# Side-chain swaps in a minibinder against a DUF2007 protein

The surface covered by this minibinder was largely helical, with tryptophan, methionine and isoleucine side chains lying among glutamates. Beside it ran a C-terminal tail rich in proline and acidic residues. The target was a DUF2007 domain-containing protein from an unclassified Picosynechococcus, and the sequence used may represent one domain of it.

Target sequence: MTWITIKTTKARWEAEMMGEILTAHSIPNRVLDIGLGIYFGQGSQAALQVRSPDQWTALLLLSPPEDDP

Starting binder, 93 residues: SKAEKRRLEEKFYKPLSAVLGIYVKVLSEMGVDVSKLREVLEAARRGEVTNLEEVLNTLRGAVEKAGDKNLMYYFRVFAPSFRTSWSKIQAAQ

Structure prediction before any mutation:
């Protein structure tokens, strides 16, 4: 029962948005601020985490409706 | 049951209010008129949404005015999730 990162985002609000979607489906989640590591380029500012048993369900719920990067 | 419906409503309104709050802040910073969206946000905070599709249409309109592809992407991801959560509440009545 370990926290795992399923998404990283450039802005914290993006991870918070996805986290609220997971909360709507009763999936425990958290957002960690990782922006302190942006030093030589554009790095991710936040990480969205879930518990390991929820990984695949969370990723399915966050799948884009179209082919987006 | 009444307890199940109350639990479903809490799991719907709290995330909806949080998402709408994020959109109001980000869209306002982009210069979009968010006055209607703020009204919808306050209704969600009070647990008083009666028509989710009106909420979603109001949000989509504001996102379209911003023209931001990322905001539209997140709308397309979250709208089905809230529709599903909403339908569970309606079925529990």
């Amino acid at each position: 029962m370990t926290w795992i990162t399923i998404k990283t985002t450039k802005a914290r609000w993006e991870a918070e948005m996805m986290g609220e979607i997971l909360t709507a489906h009763s999936i425990p989640n958290r957002v960690l601020d990782i922006g302190l590591g942006i030093y030589f380029g554009q790095g991710s500012q936040a990480a969205l985490q879930v518990r390991s048993p929820d990984q695949w369900t969370a990723l399915l719920l966050l799948s884009p409706p179209e082919d987006d990067p | 049951s009444k307890a199940e419906k109350r639990r479903l409503e809490e799991k719907f309104y709290k995330p909806l209010s949080a998402v709408l709050g994020i959109y109001v802040k980000v869209l306002s910073e982009m210069g979009v008129d968010v006055s209607k969206l703020r009204e919808v946000l306050e209704a969600a905070r009070r647990g008083e949404v009666t028509n989710l599709e009106e909420v979603l249409n109001t949000l989509r309109g504001a996102v379209e005015k911003a023209g931001d592809k990322n905001l539209m992407y997140y709308f397309r991801v979250f709208a089905p999730s809230f529709r599903t959560s909403w339908s569970k509440i309606q079925a529990a009545q």

Every structure and binding effect described here was computed, and none was measured.

The starting binder met the target through helices 1 and 4. On helix 1, binder residues V19, I22 and Y23 gathered around target M17, while V26 lay against target W13. On helix 4, L71 and Y74 also touched target W13, and V77 and F78 rested on target I21. Each variant was compared with the baseline, meaning the best design up to that point. Swaps always refer to binder positions.

## Variant 1: I22→K

The swap I22→K left predicted binding about the same. Isoleucine had lain against target W13, E16 and M17. Lysine kept the methionine contact, lost the tryptophan and formed a salt bridge with target E16. Helix 4 also gained contacts, including a hydrogen bond from binder Y73 to target K7. The new interactions may simply have offset the loss of nonpolar packing. The starting design remained the baseline.

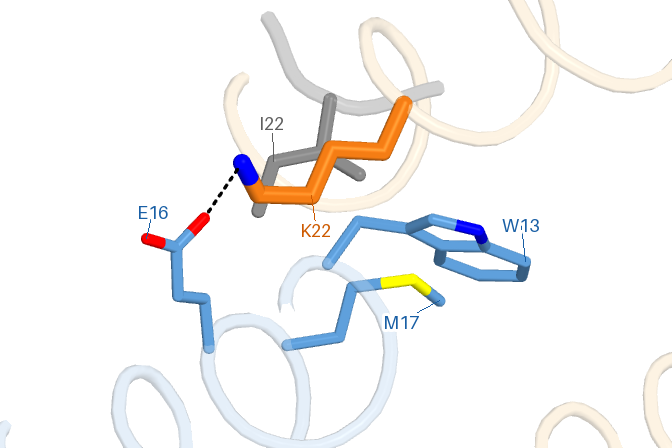
I22→K beside target W13, E16 and M17, with the old side chain in gray, the new one in orange and target residues in blue. Each close-up shows one of several predicted models, with close polar atoms joined by dashes; the text follows the consensus of the predictions, so the two can differ.

## Variant 2: K25→R + F78→N

The variant carrying K25→R + F78→N was predicted to bind more tightly. On helix 1, K25 had made no consistent contact, whereas arginine formed a salt bridge with target E16, plausibly helped by its long reach and broad charged group. On helix 4, F78 had rested against target I21, and the smaller asparagine only grazed target M17 and I21.

The binder also shifted, and its Y74 exchanged packing against target E14 for packing against I21. Since the swaps came together, neither could take sole credit. Both entered the baseline.

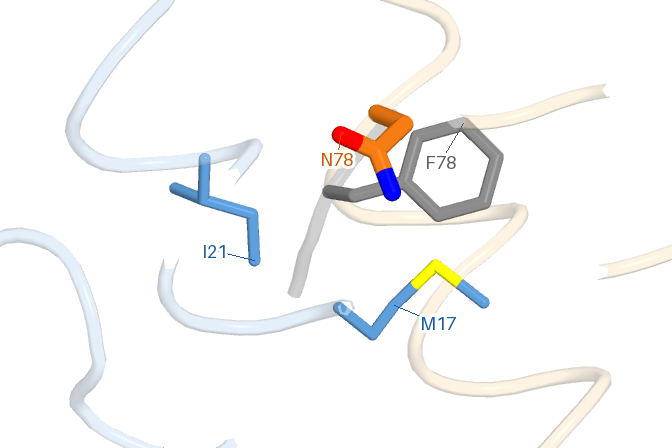
F78→N with target M17 and I21.

## Variant 3: Y23→F

Computed binding went down with Y23→F, which removed a hydroxyl group from helix 1. Both rings touched target M17, while binder Y74 moved its packing back from target I21 to E14. The tyrosine had shown no hydrogen bond to the target, so its own contacts did not explain the loss. Y23 was retained.

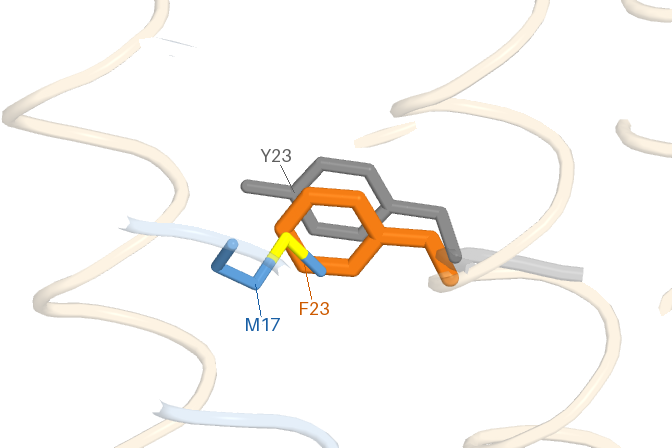
Y23→F next to target M17.

## Variant 4: N70→K

N70→K was expected to enhance affinity greatly. This helix 4 asparagine had touched target W13 and hydrogen-bonded to target E14. Lysine instead lay along target E14, P65 and D67, forming salt bridges with both acids. Its neighbours engaged the tail too: binder K69 met target P65 and paired with D68, and binder Y73 settled against target S63.

A long, positively charged side chain probably suited this spot because it could link an acid on the target helix with one on the tail. K70 was carried forward.

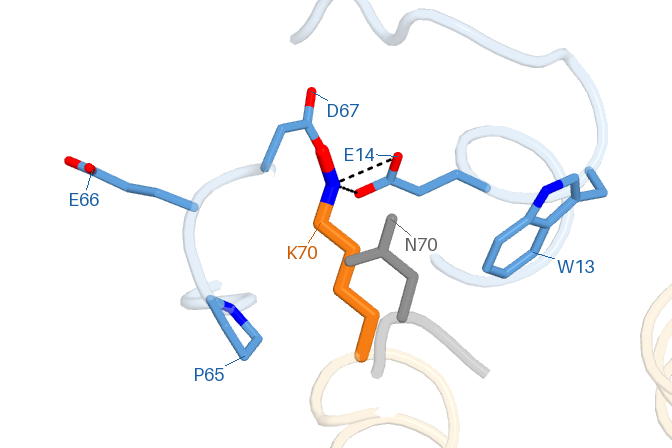
N70→K among target W13, E14, P65, E66 and D67.

## Variant 5: Y73→W + Y74→F

The predicted effect of Y73→W + Y74→F was negative. Binder Y73 had lain along target S63, P64 and P65 and hydrogen-bonded to the S63 backbone. Tryptophan kept the prolines and reached target I21, but lost the serine. At position 74, phenylalanine preserved the nonpolar contacts while giving up the hydrogen bond to target E14.

Binder K69 and K70 also lost some of their hold on the tail. Either missing hydroxyl could have mattered, as could the larger ring, and the baseline kept both tyrosines.

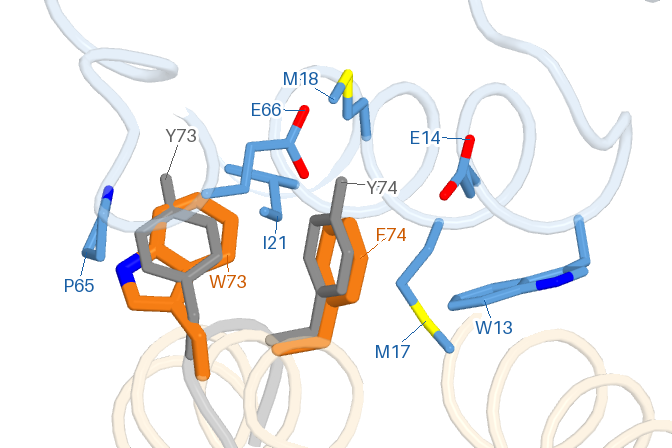
Y73→W + Y74→F with target W13, E14, M17, M18, I21, P65 and E66.

## Variant 6: K70→H + Y73→M

Together, K70→H + Y73→M were predicted to diminish binding. Histidine, shorter than lysine and mostly neutral, hydrogen-bonded to target E14 but made neither salt bridge. Methionine merely brushed target P64, where tyrosine had followed the tail from S63 to P65. Binder K69 also let go of target P65 and D68. A looser grip on the tail was the likely cause, though it could not be divided between the swaps. Neither was kept.

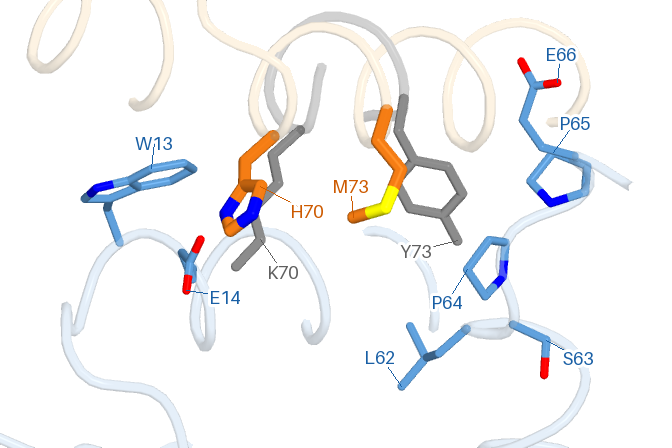
K70→H + Y73→M near target W13, E14 and the stretch from L62 to E66.

## Variant 7: Y23→V

With Y23→V, the design was predicted to bind more weakly. Tyrosine had rested against target M17, which the short, branched valine scarcely reached. Binder A18 gained a contact with target E20, apparently too little to compensate. Lost reach may have contributed, but could not be the whole explanation at this position, since phenylalanine had kept the contact and also fared worse. The baseline stood.

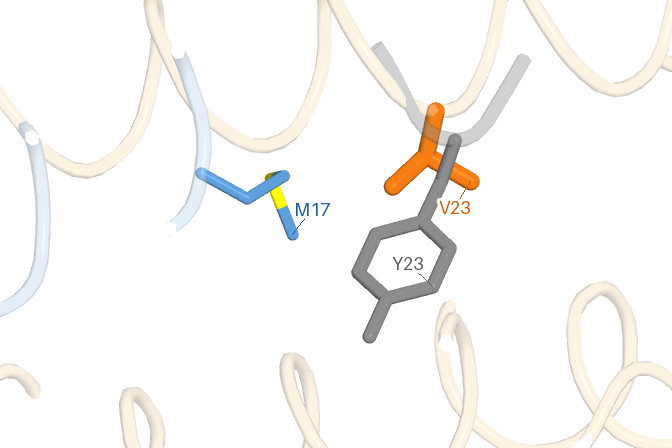
Y23→V beside target M17.

## Variant 8: L71→W + Y73→A

Computed binding went down sharply for L71→W + Y73→A. In the baseline, binder L71 touched target W13 and binder Y73 held the tail. The variant could not be placed reliably on the target, so its contacts were unknown. Tryptophan might have crowded the leucine's site, and alanine lacked both the ring and the hydroxyl of tyrosine. These possibilities could not be separated, and the pair was set aside.

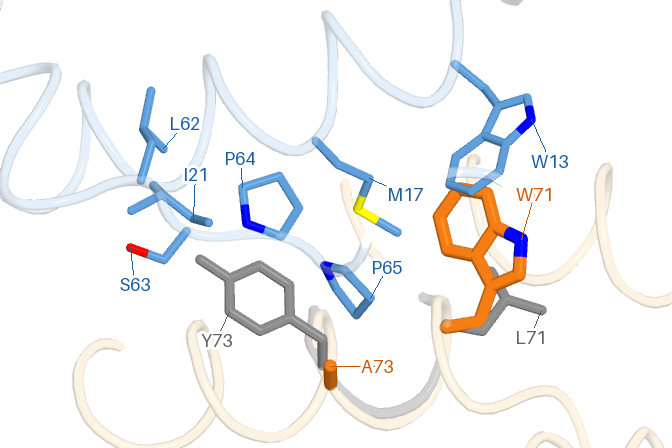
L71→W + Y73→A laid onto the baseline's pose, with target W13, M17, I21 and L62 through P65.

## Variant 9: P15→L

P15→L was predicted to boost binding. In the baseline, this helix 1 proline only skimmed target E20. Leucine sat against target T23 and A24, and binder A18 came into contact with target E20. The larger nonpolar side chain probably covered these small residues better, and removing a proline may also have favored a regular helix. L15 joined the baseline.

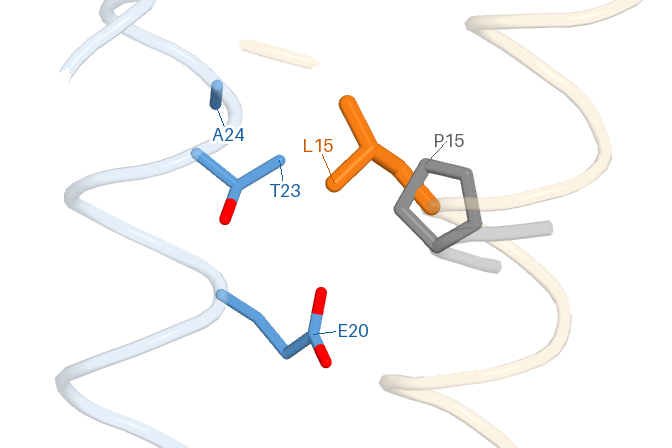
P15→L with target E20, T23 and A24.

## Variant 10: Y23→L + Y73→Q

The combination Y23→L + Y73→Q was expected to reduce affinity substantially. Leucine still touched target M17, but glutamine made no lasting contact in place of the tyrosine's packing and backbone hydrogen bond on the tail. The binder shifted: its L15 moved from target T23 to I21, its V19 left target E20, and its K69 left target P65. Losing Y73 was a plausible cause, although position 23 had already proved sensitive by itself. Both swaps were dropped.

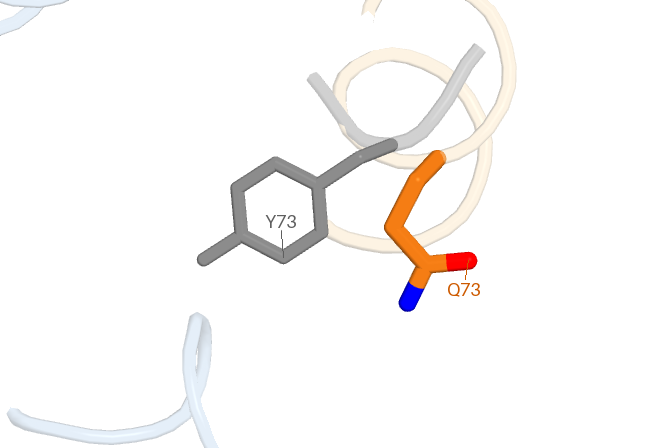
Y73→Q with the old binder laid onto the new pose and no target residue near enough to draw.

## Variant 11: V26→L + V77→F

For V26→L + V77→F, the predicted effect was strongly negative. Binder V26 on helix 1 had touched target W13, and binder V77 on helix 4 had touched target I21. No dependable arrangement of the new complex emerged. Both swaps added bulk while remaining nonpolar, which suggested that at least one site had little room to spare. The valines stayed.

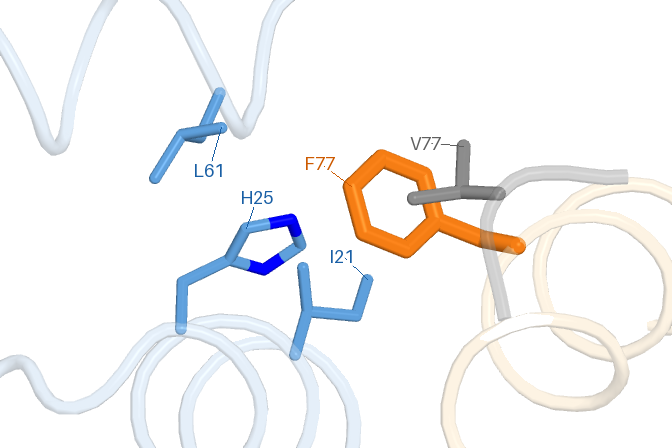
V77→F near target I21, H25 and L61.

## Variant 12: Y23→F

Repeated on the baseline that now held K70 and L15, Y23→F was predicted to diminish binding greatly. Phenylalanine again kept the contact with target M17. Around it, binder V19 lost target M17, binder I22 lost target W13 and binder K69 lost target P65, while binder K70 gained target W13. The hydroxyl may have helped to position nearby side chains, but the contacts revealed no direct role for it. Tyrosine remained in place.

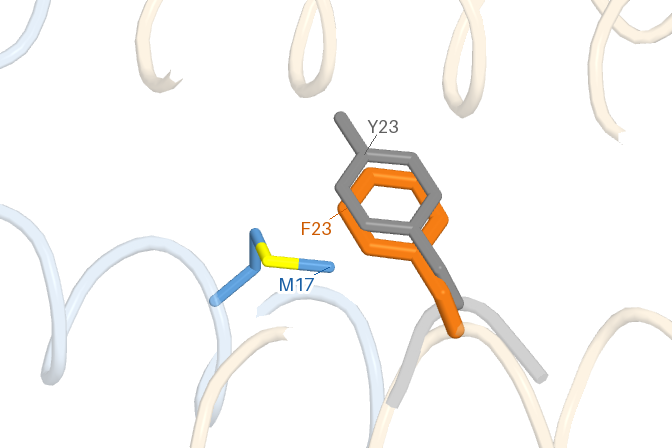
Y23→F alongside target M17.

## Variant 13: N78→F

Restoring phenylalanine through N78→F made no clear difference to computed binding. Asparagine had lightly brushed target M17 and I21, whereas the ring sat against target E20 and I21. However, binder L15, V19 and K69 lost their respective contacts with target T23, M17 and P65, perhaps cancelling the gain.

This result hinted that R25 had been the more useful swap in variant 2, although the surrounding sequence had since changed. The baseline kept N78.

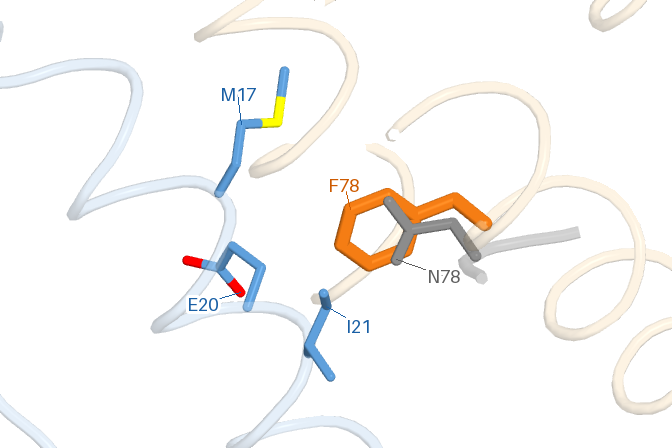
N78→F with target M17, E20 and I21.

## Variant 14: S81→I

S81→I was expected to leave affinity roughly unchanged. The helix 4 serine had made only glancing contact with target A24 and H25, and isoleucine engaged both more fully. Meanwhile, binder L15 lost target T23 and binder V19 lost target M17. As in the preceding variant, extra packing on helix 4 seemed to come at the expense of helix 1. The swap was not adopted.

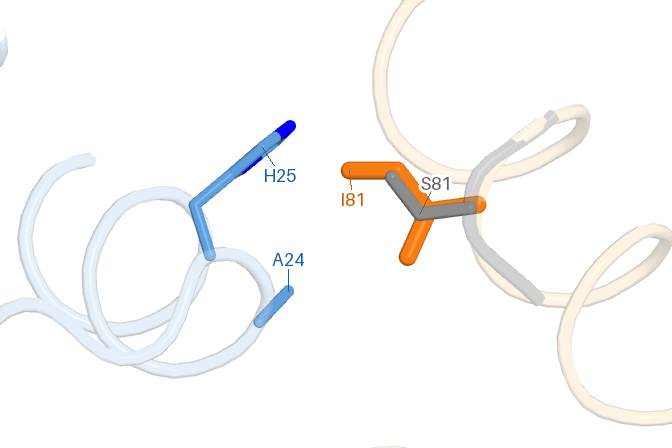
S81→I beside target A24 and H25.

## Variant 15: K70→I

The K70→I variant was predicted to bind more weakly. Isoleucine found target W13 but could not replace the lysine's salt bridges with target E14 and D67. Binder K69 lost target P65, and binder Y73 lost both its packing and its hydrogen bond at target S63. This single swap supported the inference that K70 helped hold the tail where its neighbours could reach it. Lysine was retained.

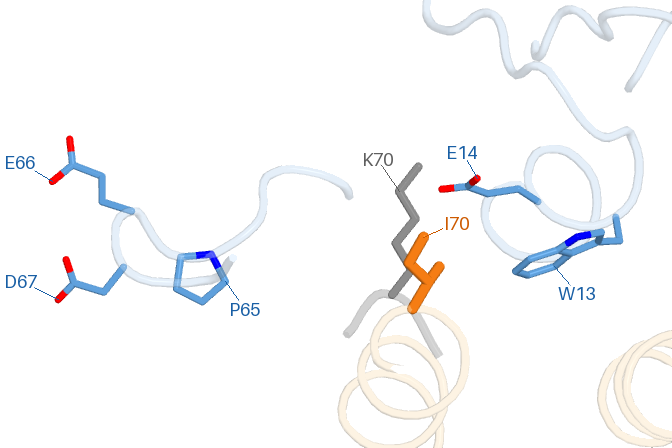
K70→I among target W13, E14, P65, E66 and D67.

## Variant 16: K11→M + K70→T

Computed binding went down with K11→M + K70→T. On helix 1, methionine gave up the hydrogen bond from K11 to target S26 and found no stable partner. Threonine at position 70 behaved much like isoleucine, touching target W13 without salt bridges, and binder K69 and Y73 lost the same tail contacts. The change at position 70 might have been enough to account for the result, leaving the value of K11 unresolved. The baseline was unchanged.

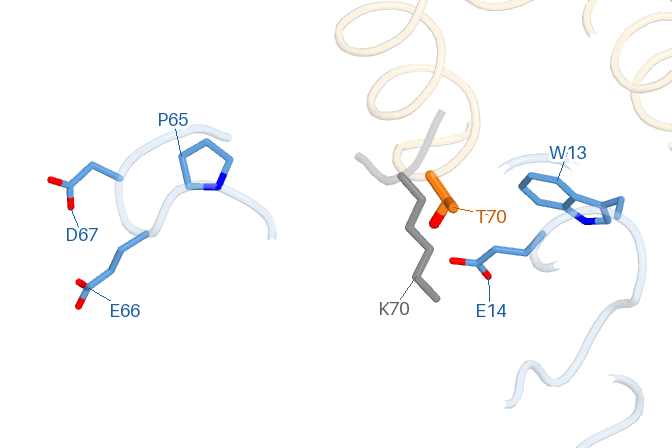
K70→T with target W13, E14, P65, E66 and D67.

## Variant 17: L71→E

L71→E was expected to reduce affinity severely. Glutamate touched target W13 as leucine had, and nothing changed elsewhere, so the contacts alone did not explain the drop. One reasonable inference was that a carboxylate paid a price for leaving water to sit against the ring, especially near an already acidic surface. Leucine was kept.

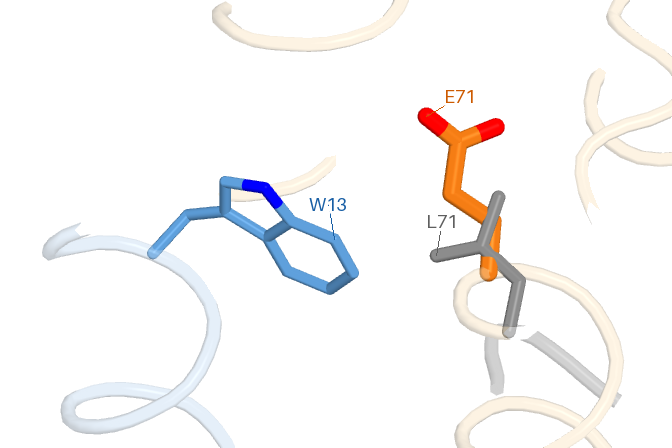
L71→E next to target W13.

## Variant 18: V77→E

The predicted effect of V77→E was negative. Both side chains lay against target I21, but with glutamate present, binder V19 lost its contact with target M17. The target's isoleucine offered nothing to balance a charge, so glutamate was probably a poorer partner even though the contact survived. The swap was not carried forward.

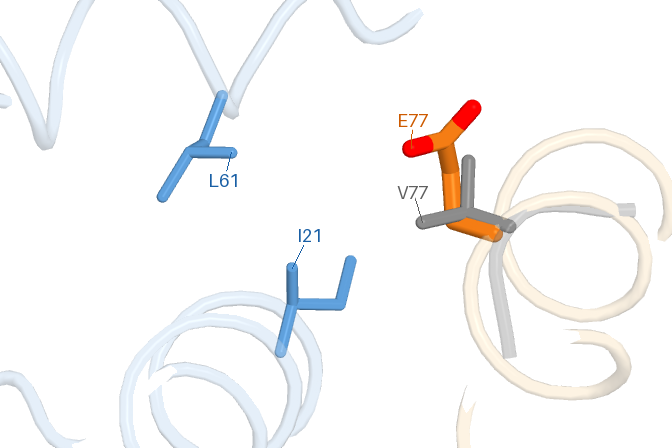
V77→E near target I21 and L61.

## Variant 19: Y74→V

With Y74→V, the design was predicted to bind far more weakly. This helix 4 tyrosine had touched target W13, E14, M17, M18, I21 and P64, and had hydrogen-bonded to E14. The valine variant yielded no trustworthy placement from which to read contacts. Valine was presumably too small to fill the space between the target's helix and tail, and it had no hydroxyl to offer. Y74 stayed.

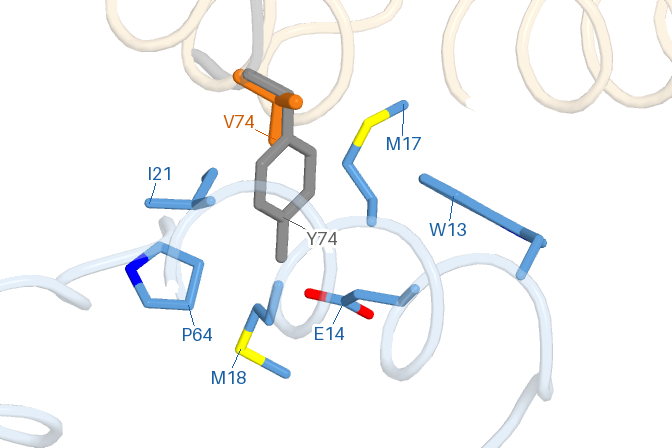
Y74→V laid onto the baseline's pose, with target W13, E14, M17, M18, I21 and P64.

## The resulting design: P15→L + K25→R + N70→K + F78→N

The best design overall was variant 9, which carried P15→L + K25→R + N70→K + F78→N. It was predicted to bind far more tightly than the starting binder, and its interface was modelled with confidence.

Final sequence: SKAEKRRLEEKFYKLLSAVLGIYVRVLSEMGVDVSKLREVLEAARRGEVTNLEEVLNTLRGAVEKAGDKKLMYYFRVNAPSFRTSWSKIQAAQ

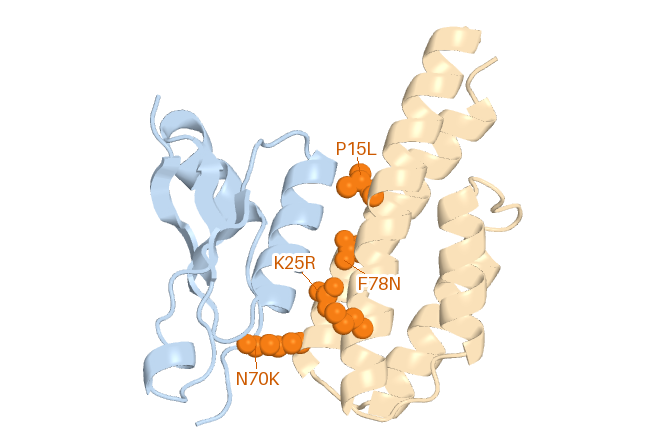
The whole final complex, with the target in pale blue, the binder in pale orange and the side chains that differ from the start as orange spheres.

## What this target wants from a binder

The predictions favored a closely fitted, uncharged core over target W13, M17, M18 and I21. Binder Y74 lay at its centre, providing a broad ring and a hydrogen bond to target E14, with nonpolar L71 and V77 on either side. Helix 1 completed the core with V19, I22, Y23 and V26. Position 23 did best as tyrosine, for reasons the contacts left unclear, and leucine at position 15 extended the packing to target T23 and A24.

Around that core, the predictions favored long, positive side chains facing the target's acids. The clearest case was binder K70, which bridged target E14 and D67 while binder K69 and Y73 held the tail. Binder R25, paired with target E16, fitted the same pattern, although it was never tested alone. Larger nonpolar residues at binder positions 78 and 81 were tolerated without predicted gain, as was lysine at 22.

The computed results argued against glutamate at binder positions 71 or 77, a neutral residue at 70, a small one at 74, and even the conservative phenylalanine at 23. Replacing Y73 and adding bulk at 26, 71 or 77 also looked unfavorable, though that evidence came only from paired swaps.